# Changing a helical minibinder against a TetR family regulator

The starting design is a 63-residue minibinder with three helices. Its long second helix lies across a mostly helical surface of the target, a TetR family transcriptional regulator from Gammaproteobacteria, and its first and third helices also make contact.

Target sequence: MSWPATQRAATRQRILESAARLFALEGFERVSIEAITREAGLTRGAFYHHFSSKTELYGEAIQVAARQGGQLLEQAGAGGLRRLVESYLCMEHRDGGRMCCPLAFLATDAARQDAAIRGSYTRTFEAFVARLEAGMPATATGARLRALQVAVGMIGGLALARAVDDAELAEEILAACQTGCLSLLE

Starting binder: SIADFFEDEAEEIIKEARDGSAAGRFAANLFFQLLVFLMLVVADDNGDDNDEETASFVSTFRR

Predicted complex (target, then binder):
Amino acid sequence: MSWPATQRAATRQRILESAARLFALEGFERVSIEAITREAGLTRGAFYHHFSSKTELYGEAIQVAARQGGQLLEQAGAGGLRRLVESYLCMEHRDGGRMCCPLAFLATDAARQDAAIRGSYTRTFEAFVARLEAGMPATATGARLRALQVAVGMIGGLALARAVDDAELAEEILAACQTGCLSLLE
Amino acid sequence: SIADFFEDEAEEIIKEARDGSAAGRFAANLFFQLLVFLMLVVADDNGDDNDEETASFVSTFRR
Repeated sequence: MSWPATQRAATRQRILESAARLFALEGFERVSIEAITREAGLTRGAFYHHFSSKTELYGEAIQVAARQGGQLLEQAGAGGLRRLVESYLCMEHRDGGRMCCPLAFLATDAARQDAAIRGSYTRTFEAFVARLEAGMPATATGARLRALQVAVGMIGGLALARAVDDAELAEEILAACQTGCLSLLE
Repeated sequence: SIADFFEDEAEEIIKEARDGSAAGRFAANLFFQLLVFLMLVVADDNGDDNDEETASFVSTFRR
């Protein structure tokens, strides 16, 4: 039997982790509090002991992901950037369905959206580019230009590999983009 | 630092999501999914070097 304070903290963490998983798979709008509590093995009432709203929970999930994701990327260093390119431009990512990188998945659809949604895409894209730029060699000239080229190669390569129905052509596209992106990281 | 950069972006994204607008929630979904993708890629390459809290959170997304 856990002490009440320890049990409360563990329960809160279970809610957070369950919610984060569902949000990643289905998006904020489609995830219900009932689905979150069922995933966490709890009642609906237990949710409101820990969070005032689904929006508050989502905000915390984003904060945790940003902190832990940023720390992981920082620990990985320059080798981590090369591994990111390789893992991004691969058949598993092409075939992954809803866990596809949203920048690639939405690239052409974003152009047909209103200004606010296009702005959101822009800010997320710039965050991605900023990460790539930070990983460029300190001696590299044109780090911003290189980061943009790598981002385009990753996003464009994946988007096109997903669009074609020929698996061998998809592999060729991913390999070509991977080679080009890795060369730009040197 | 990269962690500081992402946390600053998250703070802005969360403010927009709290507005309740469709655009704010779209931005939050987009940013969150990118972060999850990056965590999965990098955590797999780190192997056993992840601290306990990070490993637990990342494992949530692996199903």

All structures and outcomes here are computed predictions, so real binding may differ. Each mutant is made from the best design so far and compared with it.

## p.Phe37Pro

Q: Binder Phe37, in helix 2, rests against target Tyr88 and His93. What does proline do here?

A: The modelled interaction gets much weaker, and the change is dropped. No reliable placement of the binder emerges. Proline lacks the backbone NH needed for helical hydrogen bonding, so it probably disrupts the main interface helix.

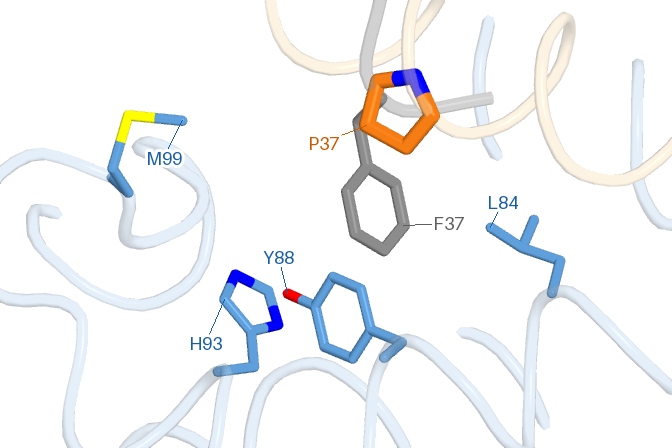
Binder p.Phe37Pro, with the old side chain gray, the new one orange, and target Leu84, Tyr88, His93 and Met99 blue. Each close-up shows one of several predicted models, with close polar atoms joined by dashes; the text follows the consensus of the predictions, so the two can differ.

## p.Asn29Asp

Q: Binder Asn29, in helix 2, hydrogen-bonds to target Tyr58 and the backbone of target Phe28. How does aspartate compare?

A: It strengthens the modelled interaction and is kept. Asp29 preserves those bonds and also touches target Gly27. Its charged carboxylate may accept hydrogen bonds better than the similarly shaped amide.

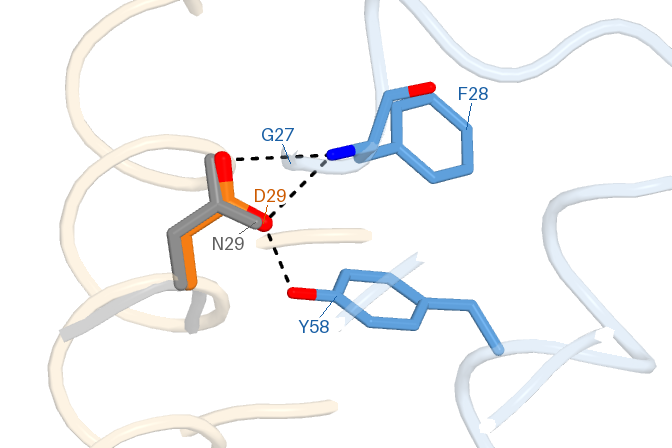
Binder p.Asn29Asp beside target Gly27, Phe28 and Tyr58.

## p.Ala17Leu

Q: Binder Ala17, in helix 1, only grazes target Thr55. What happens with leucine?

A: The modelled interaction gets stronger, and this mutant becomes the best design so far. Leu17 settles against target Thr55 and Tyr58, probably filling space that alanine's methyl group leaves empty.

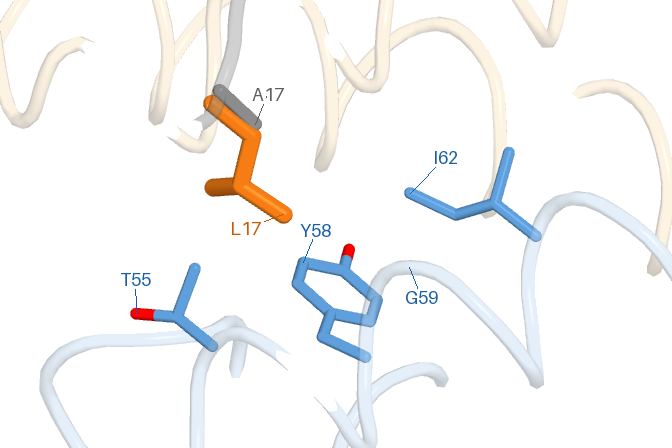
Binder p.Ala17Leu with target Thr55, Tyr58, Gly59 and Ile62.

## p.Arg25Glu

Q: Binder Arg25, in helix 2, lies against target Phe28 and forms a salt bridge with target Glu29. What if its charge is reversed?

A: The modelled interaction is about the same, so arginine stays. Glu25 still touches Phe28 but puts a negative charge near Glu29. Water may screen these charges, making both attraction and repulsion unimportant.

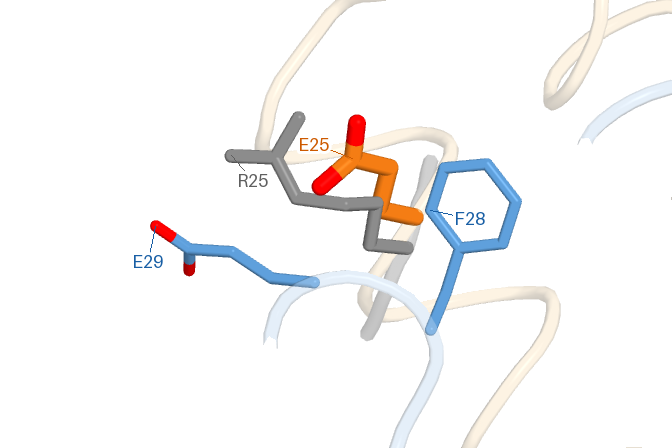
Binder p.Arg25Glu near target Phe28 and Glu29.

## p.Ile14Thr

Q: Binder Ile14, in helix 1, contacts target Gly59. How does the smaller, more polar threonine fare?

A: Predicted strength hardly moves, and isoleucine remains. Thr14 merely brushes target Gly59 and Gln63. Contacts shift elsewhere too, and a new one between binder Ile13 and target Ile62 may help compensate.

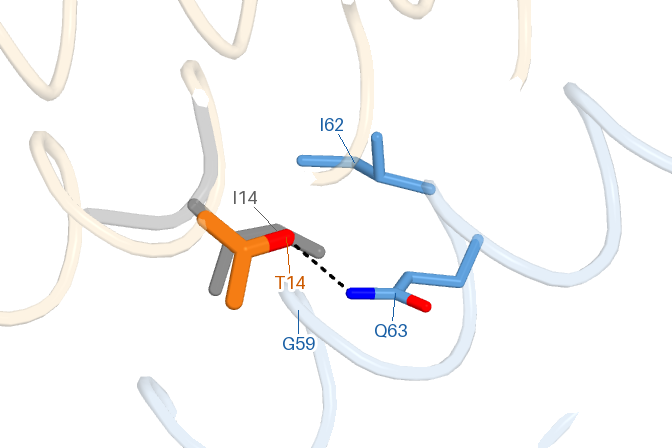
Binder p.Ile14Thr with target Gly59, Ile62 and Gln63.

## p.Arg25Ser and p.Asp29Asn

Q: In binder helix 2, Arg25 meets target Phe28 and Glu29, while Asp29 engages target Gly27, Phe28 and Tyr58. What follows from serine at 25 and a return to asparagine at 29?

A: The modelled interaction holds level, and neither change is adopted. Ser25 hydrogen-bonds to target Glu29, and Asn29 keeps aspartate's partners. Serine might offset the loss of aspartate's earlier advantage, but this pair cannot separate the effects.

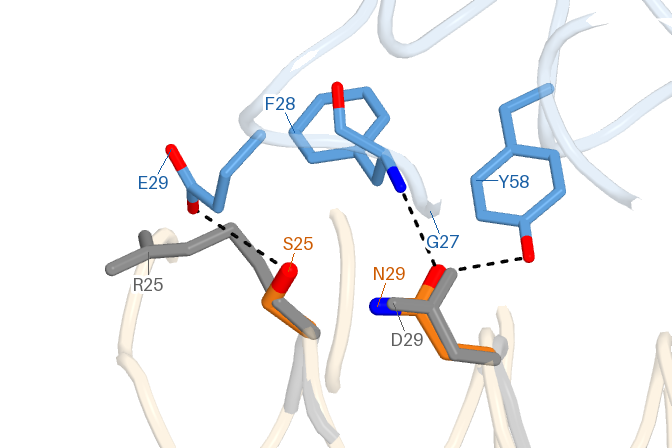
Binder p.Arg25Ser and p.Asp29Asn beside target Gly27, Phe28, Glu29 and Tyr58.

## p.Arg25Ser and p.Phe37Trp

Q: Binder Arg25 pairs with target Glu29, and binder Phe37 touches target Tyr88 and His93. What do serine and tryptophan do together?

A: They leave the modelled interaction essentially unchanged and are set aside. Ser25 again hydrogen-bonds to Glu29. Trp37 keeps the old contacts, reaches target Leu84 and Ser87, and hydrogen-bonds to His93. The wider footprint brings no evident benefit in this combination.

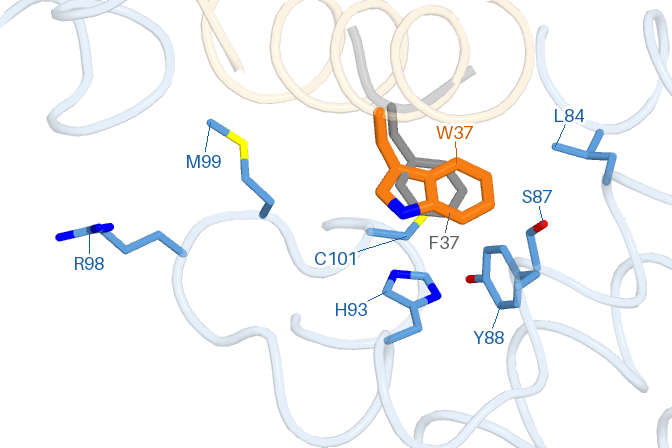
Binder p.Phe37Trp among target residues including Leu84, Ser87, Tyr88 and His93.

## p.Ile2His

Q: Binder Ile2 begins helix 1, against target Leu73, Glu74, Arg131 and Ala134. What is the effect of histidine?

A: There is little difference in the modelled interaction, so isoleucine stays. His2 retains only the Ala134 contact, suggesting that packing at this helix tip contributes little.

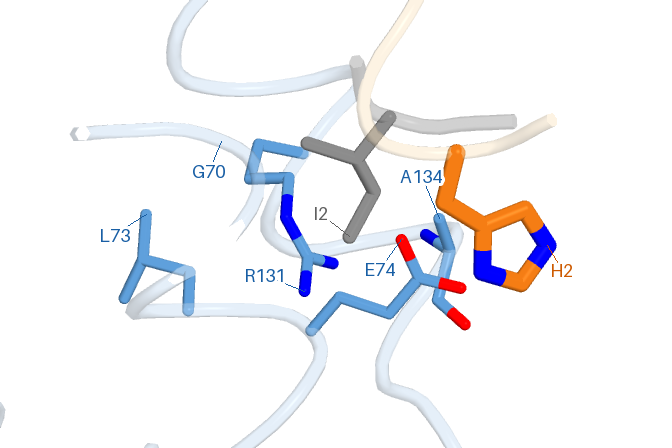
Binder p.Ile2His with target Gly70, Leu73, Glu74, Arg131 and Ala134.

## p.Phe32Gln

Q: Binder Phe32, in helix 2, sits among target Ala20, Phe23, Ala24, Tyr58, Ala61, Ile62 and Ala65. How does glutamine perform?

A: The modelled interaction becomes far weaker, and the mutant is discarded. Gln32 hydrogen-bonds to the Ala20 backbone but loses Phe23, Ala61 and Ala65. That bond probably cannot repay the cost of burying a polar amide and underfilling a hydrophobic pocket.

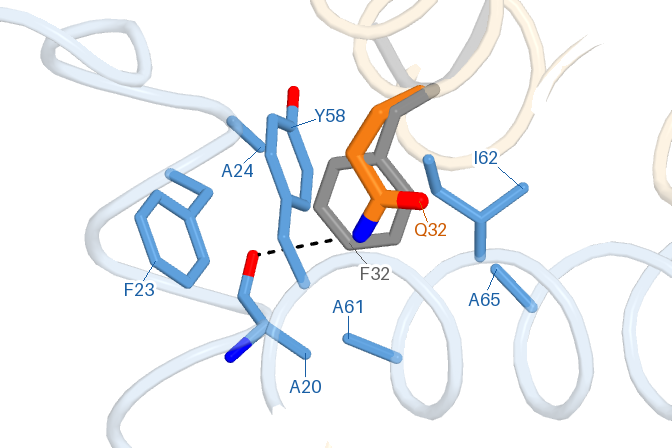
Binder p.Phe32Gln among target residues including Ala20, Phe23, Tyr58 and Ile62.

## p.Leu30Met

Q: Binder Leu30, in helix 2, nestles against target Pro102, Tyr121 and Thr124. What does methionine make of this site?

A: The modelled interaction is comparable, and leucine is retained. Met30 adds target Leu106, while binder Phe6 and Leu34 lose some packing. Either hydrophobic side chain seems to serve.

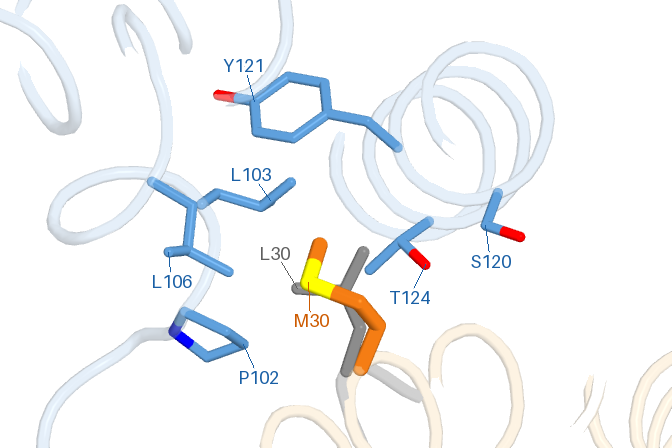
Binder p.Leu30Met near target Pro102, Leu106, Tyr121 and Thr124.

## p.Phe26Tyr

Q: Binder Phe26, in helix 2, covers target Leu106, Ile117 and Ser120. What comes of adding a hydroxyl to its ring?

A: Predicted strength stays about where it is, so phenylalanine remains. Tyr26 keeps only Ile117, while binder Ile14 picks up target Gln63. The contacts do not clearly explain this tolerance.

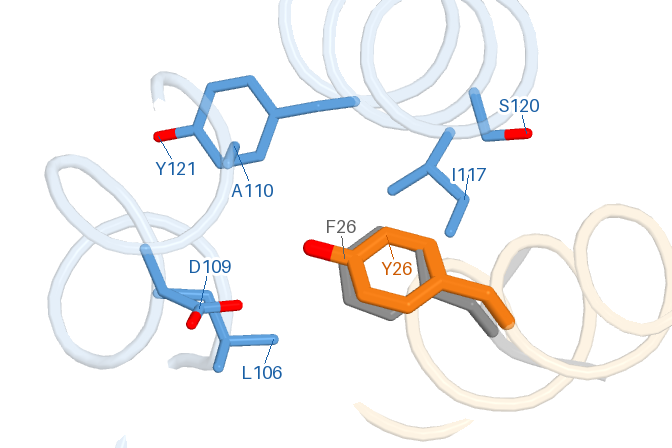
Binder p.Phe26Tyr beside target Leu106, Ile117 and Ser120.

## p.Gln33Arg and p.Phe37Ser

Q: A turn apart in helix 2, binder Gln33 touches target Pro102 and binder Phe37 touches target Tyr88 and His93. What happens with arginine and serine, respectively?

A: The modelled interaction gets stronger, and both changes are carried forward. Arg33 keeps Pro102 and hydrogen-bonds to the backbone of target Ala24, as glutamine does in the starting design. Ser37 trades the ring's contacts for target Cys101. Arginine's long reach may suit that backbone carbonyl, and serine may ease crowding, but neither change can be credited alone.

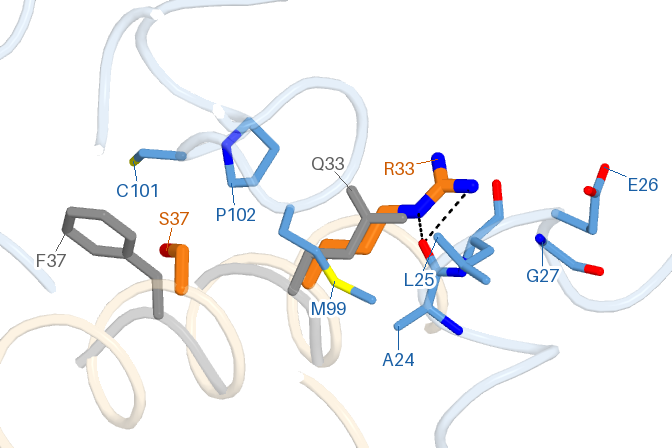
Binder p.Gln33Arg and p.Phe37Ser with target Ala24, Met99, Cys101 and Pro102.

## p.Glu16Val and p.Val36Arg

Q: Binder Glu16, in helix 1, forms a salt bridge with target Arg123, and binder Val36, in helix 2, rests on target Ala24. How do valine at 16 and arginine at 36 fare?

A: Together they weaken the modelled interaction, and both are dropped. Val16 has no lasting target contact, and Arg36 lies against target Met99 instead of Ala24. The lost salt bridge, a charge on a nonpolar patch, or both could be responsible.

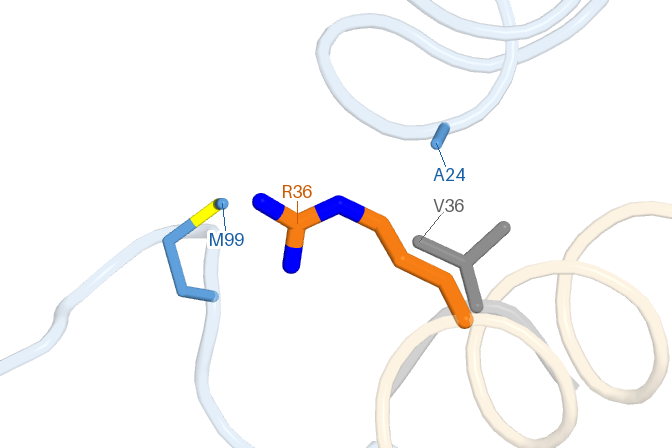
Binder p.Val36Arg near target Ala24 and Met99.

## p.Val41Ile

Q: Binder Val41, in helix 2, contacts target Leu84, Ser87 and Tyr88. What does isoleucine's extra carbon do?

A: It makes no appreciable difference to the modelled interaction, so valine stays. Ile41 keeps those partners and reaches target His93. The site apparently has room for the extra bulk without rewarding it.

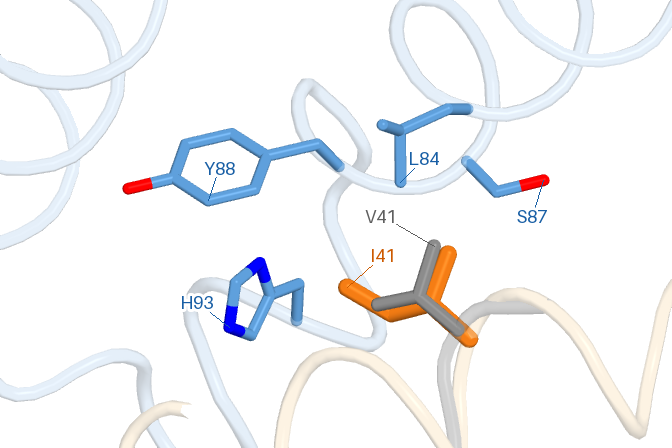
Binder p.Val41Ile with target Leu84, Ser87, Tyr88 and His93.

## p.Arg18Asn

Q: Binder Arg18, in helix 1, just skims target Thr55. What if it becomes the shorter, neutral asparagine?

A: The modelled interaction is much as before, and the change is not kept. Asn18 also makes only glancing contact with Thr55, so this position is probably peripheral.

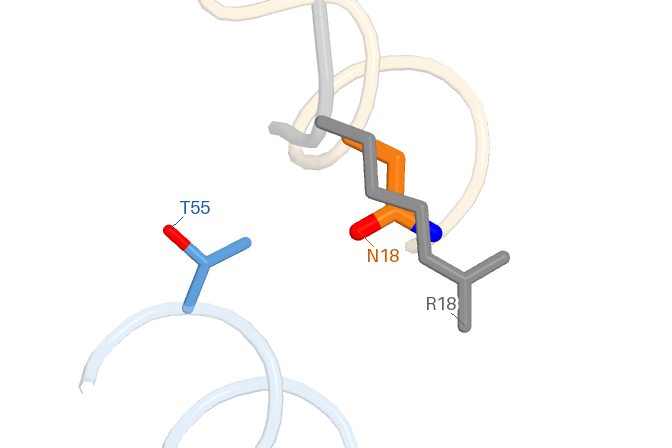
Binder p.Arg18Asn beside target Thr55.

## p.Phe32Ile and p.Thr60Ala

Q: Binder Phe32 occupies the pocket around target Phe23 and Tyr58, while binder Thr60, in helix 3, touches target Glu17 and Arg21. What do isoleucine at 32 and alanine at 60 bring?

A: The result is a much weaker modelled interaction, and neither is retained. Ile32 loses target Ala20, Phe23 and Ala65, and Ala60 scarcely reaches threonine's partners. Given the glutamine result, an underfilled pocket is a likely cause, though the change at 60 may contribute.

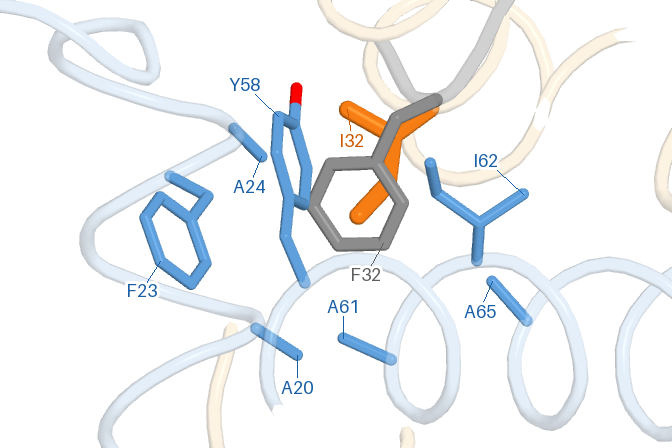
Binder p.Phe32Ile among target residues including Ala20, Phe23, Tyr58 and Ala65.

## p.Asp45Gln

Q: Binder Asp45, near the end of helix 2, lies against target Arg83. How does glutamine compare?

A: The modelled interaction stays level, and aspartate remains. Gln45 still touches Arg83 and hydrogen-bonds to its backbone and to target Ser87. These bonds may simply replace ones otherwise made with water.

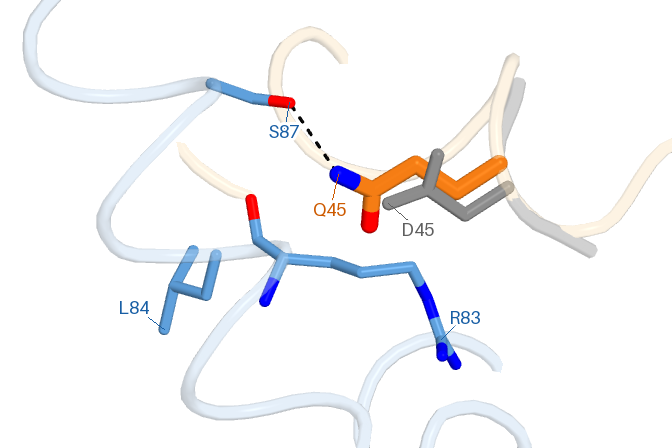
Binder p.Asp45Gln with target Arg83, Leu84 and Ser87.

## The resulting design

The best design overall carries p.Ala17Leu, p.Asn29Asp, p.Gln33Arg and p.Phe37Ser. Its modelled interaction is much stronger than the starting design's, and its interface is predicted with confidence.

Final binder: SIADFFEDEAEEIIKELRDGSAAGRFAADLFFRLLVSLMLVVADDNGDDNDEETASFVSTFRR

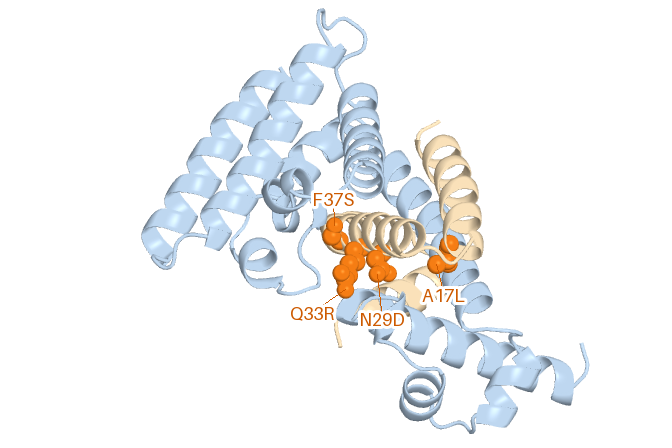
The whole final complex, with the target pale blue, the binder pale orange, and side chains that differ from the start as orange spheres.

## What this target wants from a binder

The predictions favor an unbroken helix 2 anchored by binder Phe32, whose ring fills the hydrophobic pocket around target Phe23, Tyr58 and Ile62. Nearby, they favor aspartate at binder position 29, bonding to target Tyr58 and the Phe28 backbone, and leucine at binder position 17, covering target Thr55 and Tyr58. Binder Arg33 and Ser37, a long hydrogen-bond donor and a small polar residue, are favored as a pair.

Binder positions 26, 30 and 41 accept similar aromatic or hydrophobic side chains, while 2, 14, 18, 25 and 45 tolerate the polar or charged replacements tried. Extra contacts alone do not ensure a stronger predicted interaction.

The predictions disfavor proline within the binder's central helix and a smaller or polar residue at position 32. They also disfavor removing the acid at binder position 16 while placing arginine at 36.